The target is an RNase H type-1 domain-containing protein from Sphingomonadales.

Target sequence: MAAGSRRKIFFDGGCQPNPGPMSAAVVVRGEAHFFDDLGDGSSTDAEWTALVLALTLAHDLGERDFDLVGDSREVIAQASGSTRCAPAALHHLARYSRIAALGPPRRLVWTPRAQNLAGIALARRAAGL

Starting nanobody, numbered sequentially along the chain: EVQLVESGGGLVQPGGSLRLSCAASDYTLRNSENGWYRQAPGKGREFVAAIIVFSLTEYADSVKGRFTISRDNSKNTVYLQMNSLRAEDTAVYYCAAERLSSPGPRYWGQGTQVTVSS

Predicted starting complex, target first:
Amino acid sequence: MAAGSRRKIFFDGGCQPNPGPMSAAVVVRGEAHFFDDLGDGSSTDAEWTALVLALTLAHDLGERDFDLVGDSREVIAQASGSTRCAPAALHHLARYSRIAALGPPRRLVWTPRAQNLAGIALARRAAGL
Amino acid sequence: EVQLVESGGGLVQPGGSLRLSCAASDYTLRNSENGWYRQAPGKGREFVAAIIVFSLTEYADSVKGRFTISRDNSKNTVYLQMNSLRAEDTAVYYCAAERLSSPGPRYWGQGTQVTVSS
Repeated sequence: MAAGSRRKIFFDGGCQPNPGPMSAAVVVRGEAHFFDDLGDGSSTDAEWTALVLALTLAHDLGERDFDLVGDSREVIAQASGSTRCAPAALHHLARYSRIAALGPPRRLVWTPRAQNLAGIALARRAAGL
Repeated sequence: EVQLVESGGGLVQPGGSLRLSCAASDYTLRNSENGWYRQAPGKGREFVAAIIVFSLTEYADSVKGRFTISRDNSKNTVYLQMNSLRAEDTAVYYCAAERLSSPGPRYWGQGTQVTVSS
């Protein structure tokens, strides 16, 4: 019997219009969690906010060994330290880093949009499904 | 309109306890970092405690071990349990909530007075 599977926690943020009111989804253990009333921002702000919410929710649920999976190469690279963080996102990185110091994800992983369960959940909700 | 309303302040003797509450309306506390700050007369506002998730809390050194922050998401309310109160804890206590998308506290309550005197 194989060892337990790696926990993957998917996140996605969006805003309509862009910029505008933000929303986010986090999918963990097959369950979608939606977050509204996040204020206004750009789509990049929404993606960062979703990352922070995913990390926060992971801790709230007691997850200890997990990957955070998103579909923004920019946010993943900046949050992981692979690229320099844009000045406009430094406050996002600072909040993420402070929370991550209390319990980091195993990895930050990029995934194609079509495979991001959180983005799929957001799209279904927007369509009334 | 977003409102944070503190309650539970009062006059208490040294060594006593108080529990502060901060109820939010038109704002979801689970989606933010929640904290307590205090301001004594003639001093700046100082950090007391913060909660991001149930198990992720931070405390000022001066209150660590005596104060406990908690959040009840079903009541959209954050609490500060204050034990072993000292005269230097006398201050107006403010609830704060900051959206995860912006720096610094964004919303503040009007404050509740805590007075510790013999």

Every structure and outcome here is computed rather than measured, with each effect judged by comparing predicted interfaces.

## Step 1: I52L/F54Y

Is the I52L/F54Y variant predicted to bind more tightly than the starting design? No, predicted binding is essentially unchanged.

In CDR2, Leu52 keeps isoleucine's contact with target Ile99 but loses Thr56. Binder Phe54 only grazed target Asp60, whereas tyrosine rests against it and against Phe35, Thr56 and Leu57. The broader contact brings no net gain, and the starting design remains the current lead.

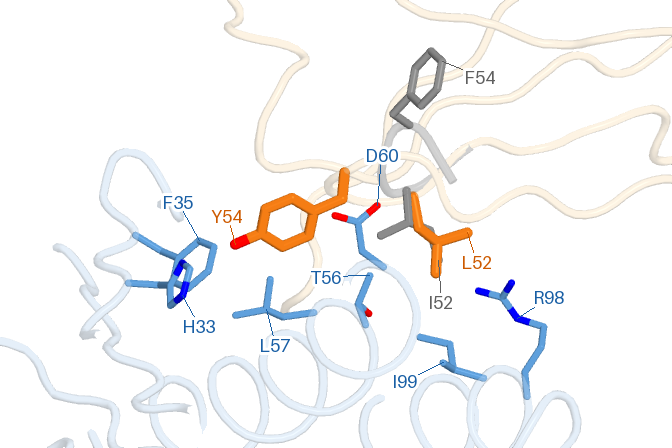
I52L/F54Y near target Phe35, Thr56, Asp60 and Ile99, with the old binder laid onto the new pose, old side chains gray, new ones orange and target residues blue. The close-ups each come from a single predicted structure, whose polar contacts are dashed; some don't hold up in repeat predictions, and the text doesn't count them.

## Step 2: L100F

Is L100F predicted to strengthen or weaken binding? It is predicted to strengthen it.

Leu100 in CDR3 lies against the target's helical residues Val52, Leu53 and Arg95. Phenylalanine keeps these, reaches Thr56 and adds a backbone hydrogen bond to Arg95. The larger ring probably fills this largely nonpolar patch better. L100F is carried forward.

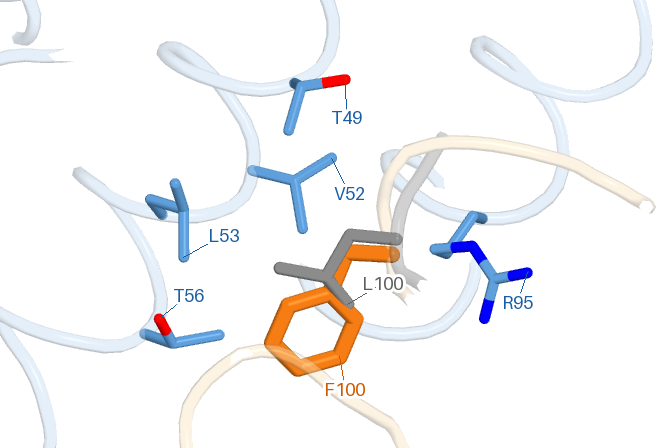
L100F among target Val52, Leu53, Thr56 and Arg95.

## Step 3: S102G

True or false: S102G would boost predicted affinity. False; predicted affinity drops sharply.

This CDR3 position keeps its backbone hydrogen bond to target Arg95, but binder Thr28 loses target Asp37, and binder Phe100 trades target Thr56 for Thr49. The local contact does not explain the drop; glycine may make the loop too flexible. Serine stays.

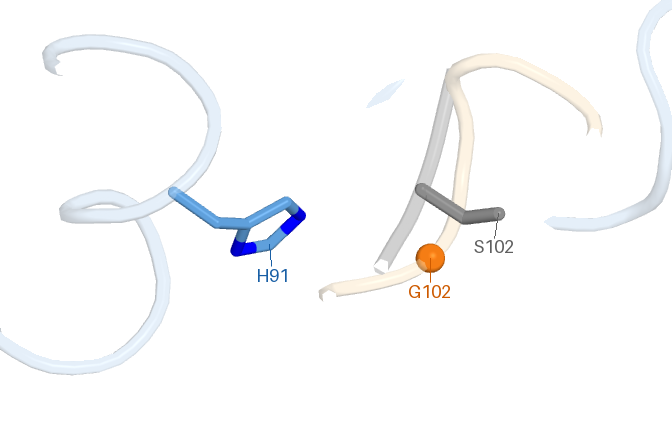
S102G beside target His91.

## Step 4: I52Q

True or false: I52Q would cost some predicted binding. True, modelled binding weakens.

Binder residue 52 leaves target Ile99 for Thr56. The nanobody shifts, and its Thr28 and Asn31 lose contacts with target Asp37 and Leu38, respectively. A polar amide is probably a poor partner for Ile99, and the substitution is dropped.

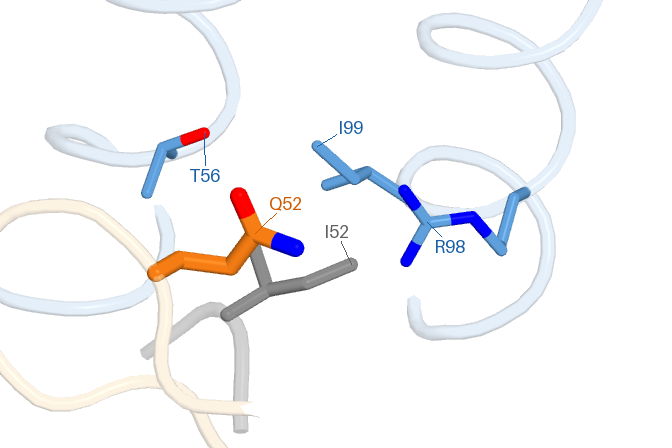
I52Q with target Thr56, Arg98 and Ile99.

## Step 5: F100E

Is F100E expected to bind more tightly than the current lead? No; predicted binding is far weaker.

The binder can no longer be placed reliably, so its new contacts are unknown. Replacing the ring with a charge beside target Val52 and Leu53 is a likely cause. The binder keeps Phe100.

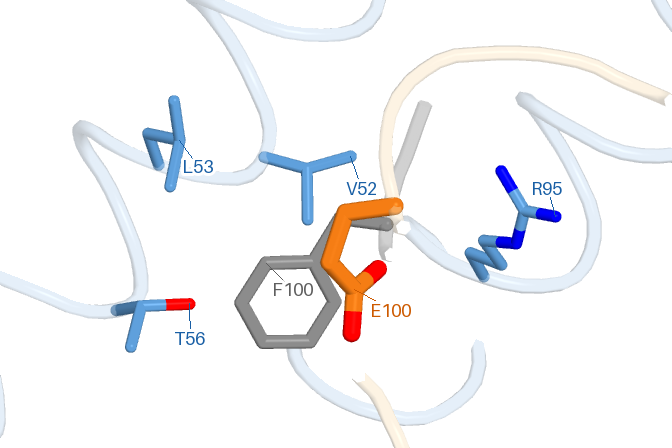
F100E with target Val52, Leu53, Thr56 and Arg95.

## Step 6: S101Y

Is S101Y predicted to strengthen or weaken binding? It is predicted to weaken it greatly.

Ser101 in CDR3 hydrogen-bonds to the backbone of target Leu38. Tyrosine reaches target Val52 and Leu53 but gives up that bond, while the binder moves and its Thr28 parts from target Asp37. The ring may be too bulky here, and serine is retained.

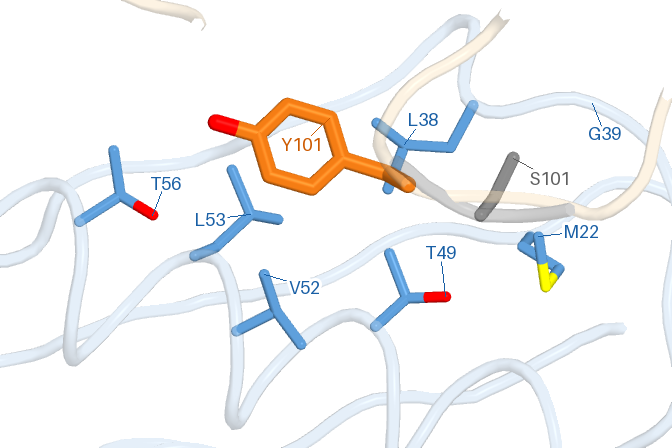
S101Y near target Leu38, Thr49, Val52 and Leu53.

## Step 7: I52T

True or false: I52T would raise computed affinity. False; computed affinity falls steeply.

No dependable arrangement of the complex emerges. Threonine is branched like isoleucine but smaller and polar, so, as with glutamine, poorer hydrophobic contact with target Ile99 is a plausible reason. The binder keeps Ile52.

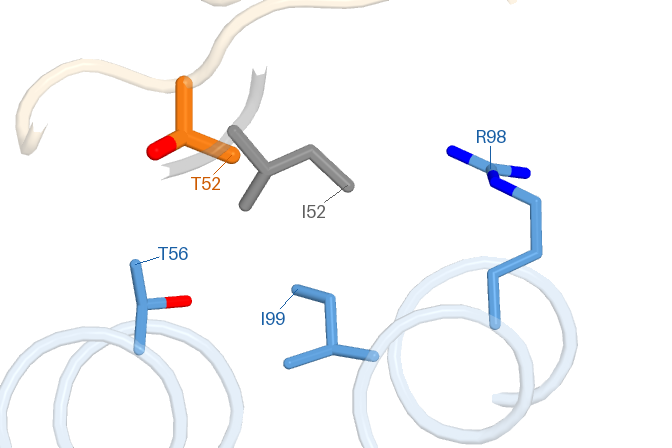
I52T with target Thr56, Arg98 and Ile99.

## Step 8: R99P

True or false: R99P would cost some predicted binding. False; the binder is predicted to gain.

Arg99 in CDR3 forms a salt bridge with target Asp37, hydrogen-bonds to its backbone and touches Leu38. Proline surrenders all this and merely brushes target Arg95, which also loses its salt bridge to binder Glu33. The contacts do not explain the gain; proline may hold the loop in a favorable shape. R99P joins L100F in the current lead.

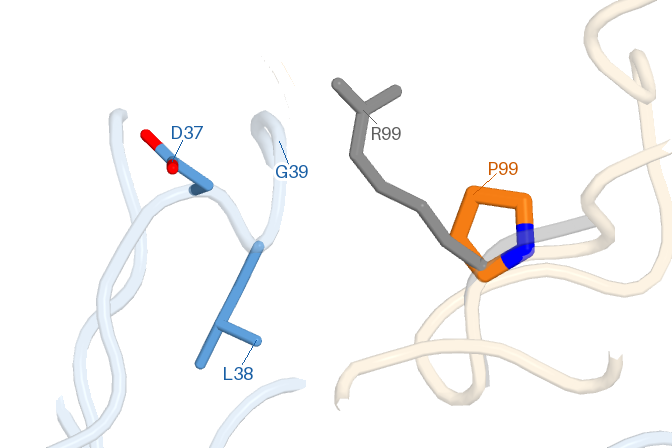
R99P beside target Asp37, Leu38 and Gly39.

## Step 9: S101E

Is S101E predicted to bind more tightly than the current lead? No; modelled binding is much weaker.

Glutamate exchanges the hydrogen bond to target Leu38 for contacts with Asp40, Asp45 and His91. The binder repositions, and its Phe100 loses target Val52 and Thr56. Repulsion from the aspartates may contribute, though the tyrosine result suggests size matters too. Serine stays.

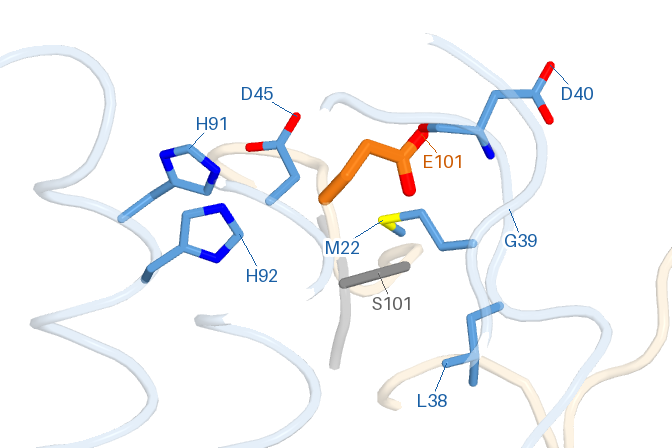
S101E near target Leu38, Asp40, Asp45 and His91.

## Step 10: R30P

Is R30P expected to strengthen or weaken binding? It is expected to weaken it.

In the current lead, Arg30 of CDR1 hydrogen-bonds to target Thr56 and forms a salt bridge with Asp60. Proline makes no lasting contact, and the loss of these polar links probably outweighs gains elsewhere. Arginine is kept.

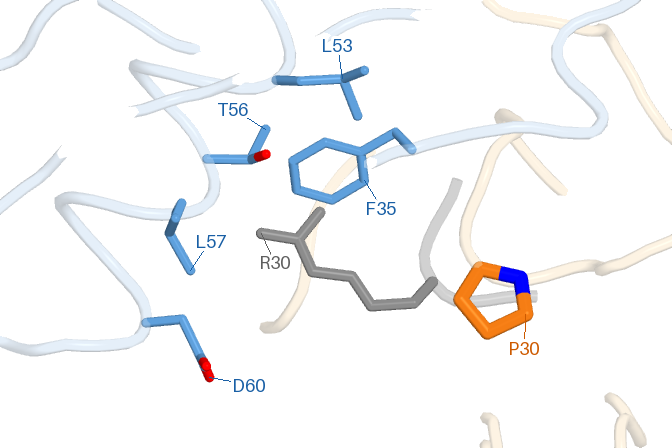
R30P with target Phe35, Thr56 and Asp60.

## Step 11: V53Y/F100T

True or false: V53Y/F100T would boost predicted affinity. False; predicted affinity goes far down.

Binder Thr100 turns to target Leu38 and Thr49, while Tyr53 in CDR2 leaves target Asp60 and occupies the phenylalanine's former patch of Val52, Leu53 and Thr56. The binder shifts, breaking its Ser101 hydrogen bond. Removing the phenylalanine may be costly, but neither substitution is tested alone. Both are discarded.

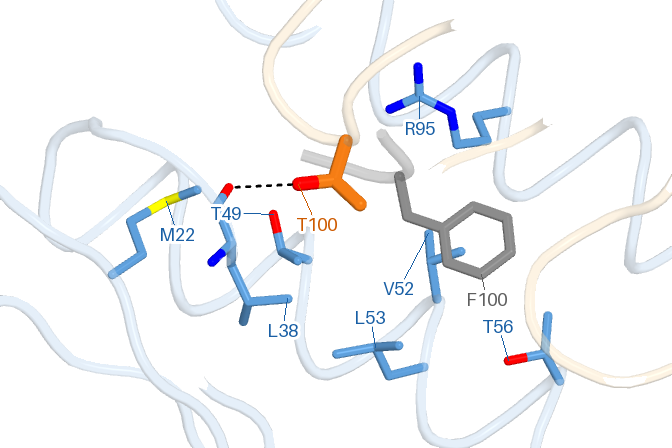
F100T near target Leu38, Thr49, Val52 and Arg95.

## Step 12: T28K/R30Y

True or false: T28K/R30Y would cost some predicted binding. True, and the predicted loss is large.

CDR1 loses Thr28's hydrogen bond to target Asp37, along with the arginine's links to target Thr56 and Asp60. Neither replacement settles against the target, despite lysine's positive charge. Either loss could matter, and the current lead stands.

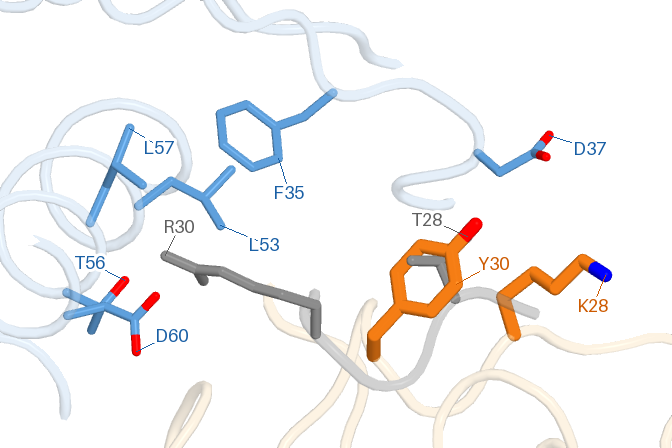
T28K/R30Y with target Asp37, Thr56 and Asp60.

## Step 13: T28I/N31Y

Is T28I/N31Y computed to bind more tightly than the current lead? No; predicted binding is weaker.

Binder Ile28 lacks threonine's hydroxyl and loses target Asp37. Binder Tyr31 keeps target Leu38 and adds Phe35, but forfeits asparagine's hydrogen bond to the Asp36 backbone. Together, the new contacts apparently cannot offset those lost, and neither substitution is kept.

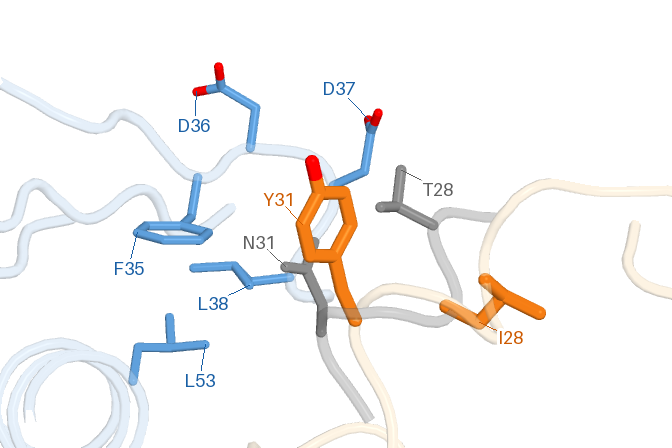
T28I/N31Y beside target Phe35, Asp36, Asp37 and Leu38.

## Step 14: V53I/L56G

Is V53I/L56G predicted to strengthen or weaken binding? It is predicted to strengthen it.

In CDR2, Ile53 keeps valine's contact with target Thr56, leaves Asp60 and takes over His59 and Leu102 from binder Leu56. The glycine hardly reaches the target. Binder Asn31 gains target Leu53 but loses its bond to Asp36, and binder Ile52 gains target Arg95. The loop may sit more snugly, though neither substitution can be credited alone. Both are carried forward.

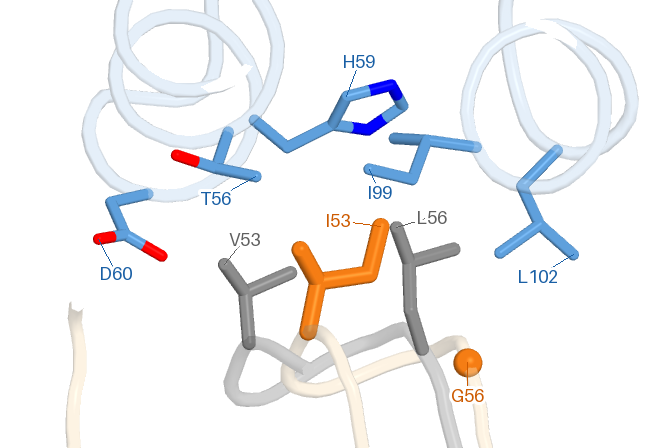
V53I/L56G near target Thr56, His59 and Leu102.

## Step 15: E98Q

True or false: E98Q would increase predicted affinity. False; predicted affinity goes down.

Glu98 in CDR3 forms a salt bridge with target Arg95, which glutamine only skims. The two side chains are similar in size, so the lost charge is the likely cause. Glutamate stays.

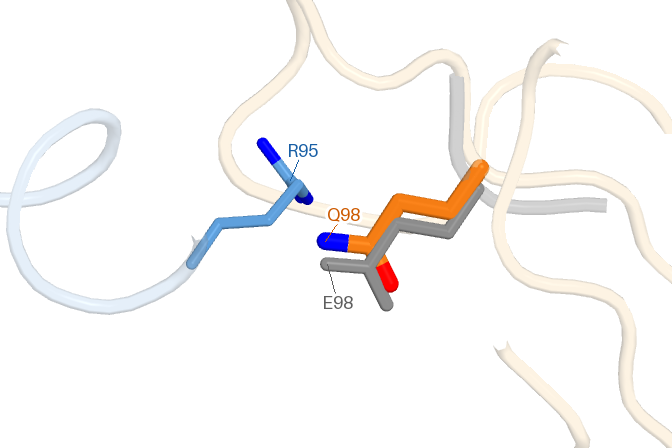
E98Q beside target Arg95.

## What the predictions favor

The best design carries V53I/L56G/R99P/F100 in place of the starting residues, the last through L100F. Its interface is confidently modelled, and it is predicted to bind far better than the start.

Final sequence: EVQLVESGGGLVQPGGSLRLSCAASDYTLRNSENGWYRQAPGKGREFVAAIIIFSGTEYADSVKGRFTISRDNSKNTVYLQMNSLRAEDTAVYYCAAEPFSSPGPRYWGQGTQVTVSS

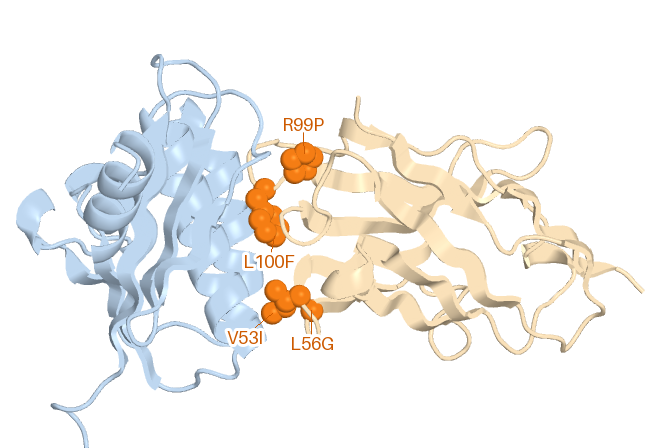
The final complex, with the target pale blue, the binder pale orange and side chains that differ from the start as orange spheres.

Against the target's helices, the predictions favor hydrophobic binder side chains: phenylalanine at 100 for target Val52 and Leu53, and an aliphatic residue at 52 for target Ile99. Isoleucine at 53, paired with glycine at 56, covers target His59 and Leu102.

Around these, they favor matched charges, with binder Arg30 facing target Asp60 and binder Glu98 facing target Arg95. Along the target's loop, small polar residues fare best: binder Ser101 for the backbone of target Leu38 and, less certainly, binder Thr28 for target Asp37. Binder Pro99 and Ser102 may help by shaping CDR3.

The predictions argue against polar residues at binder positions 52 and 100, bulky or acidic ones at 101, glycine at 102, and removing the charge at 30 or 98.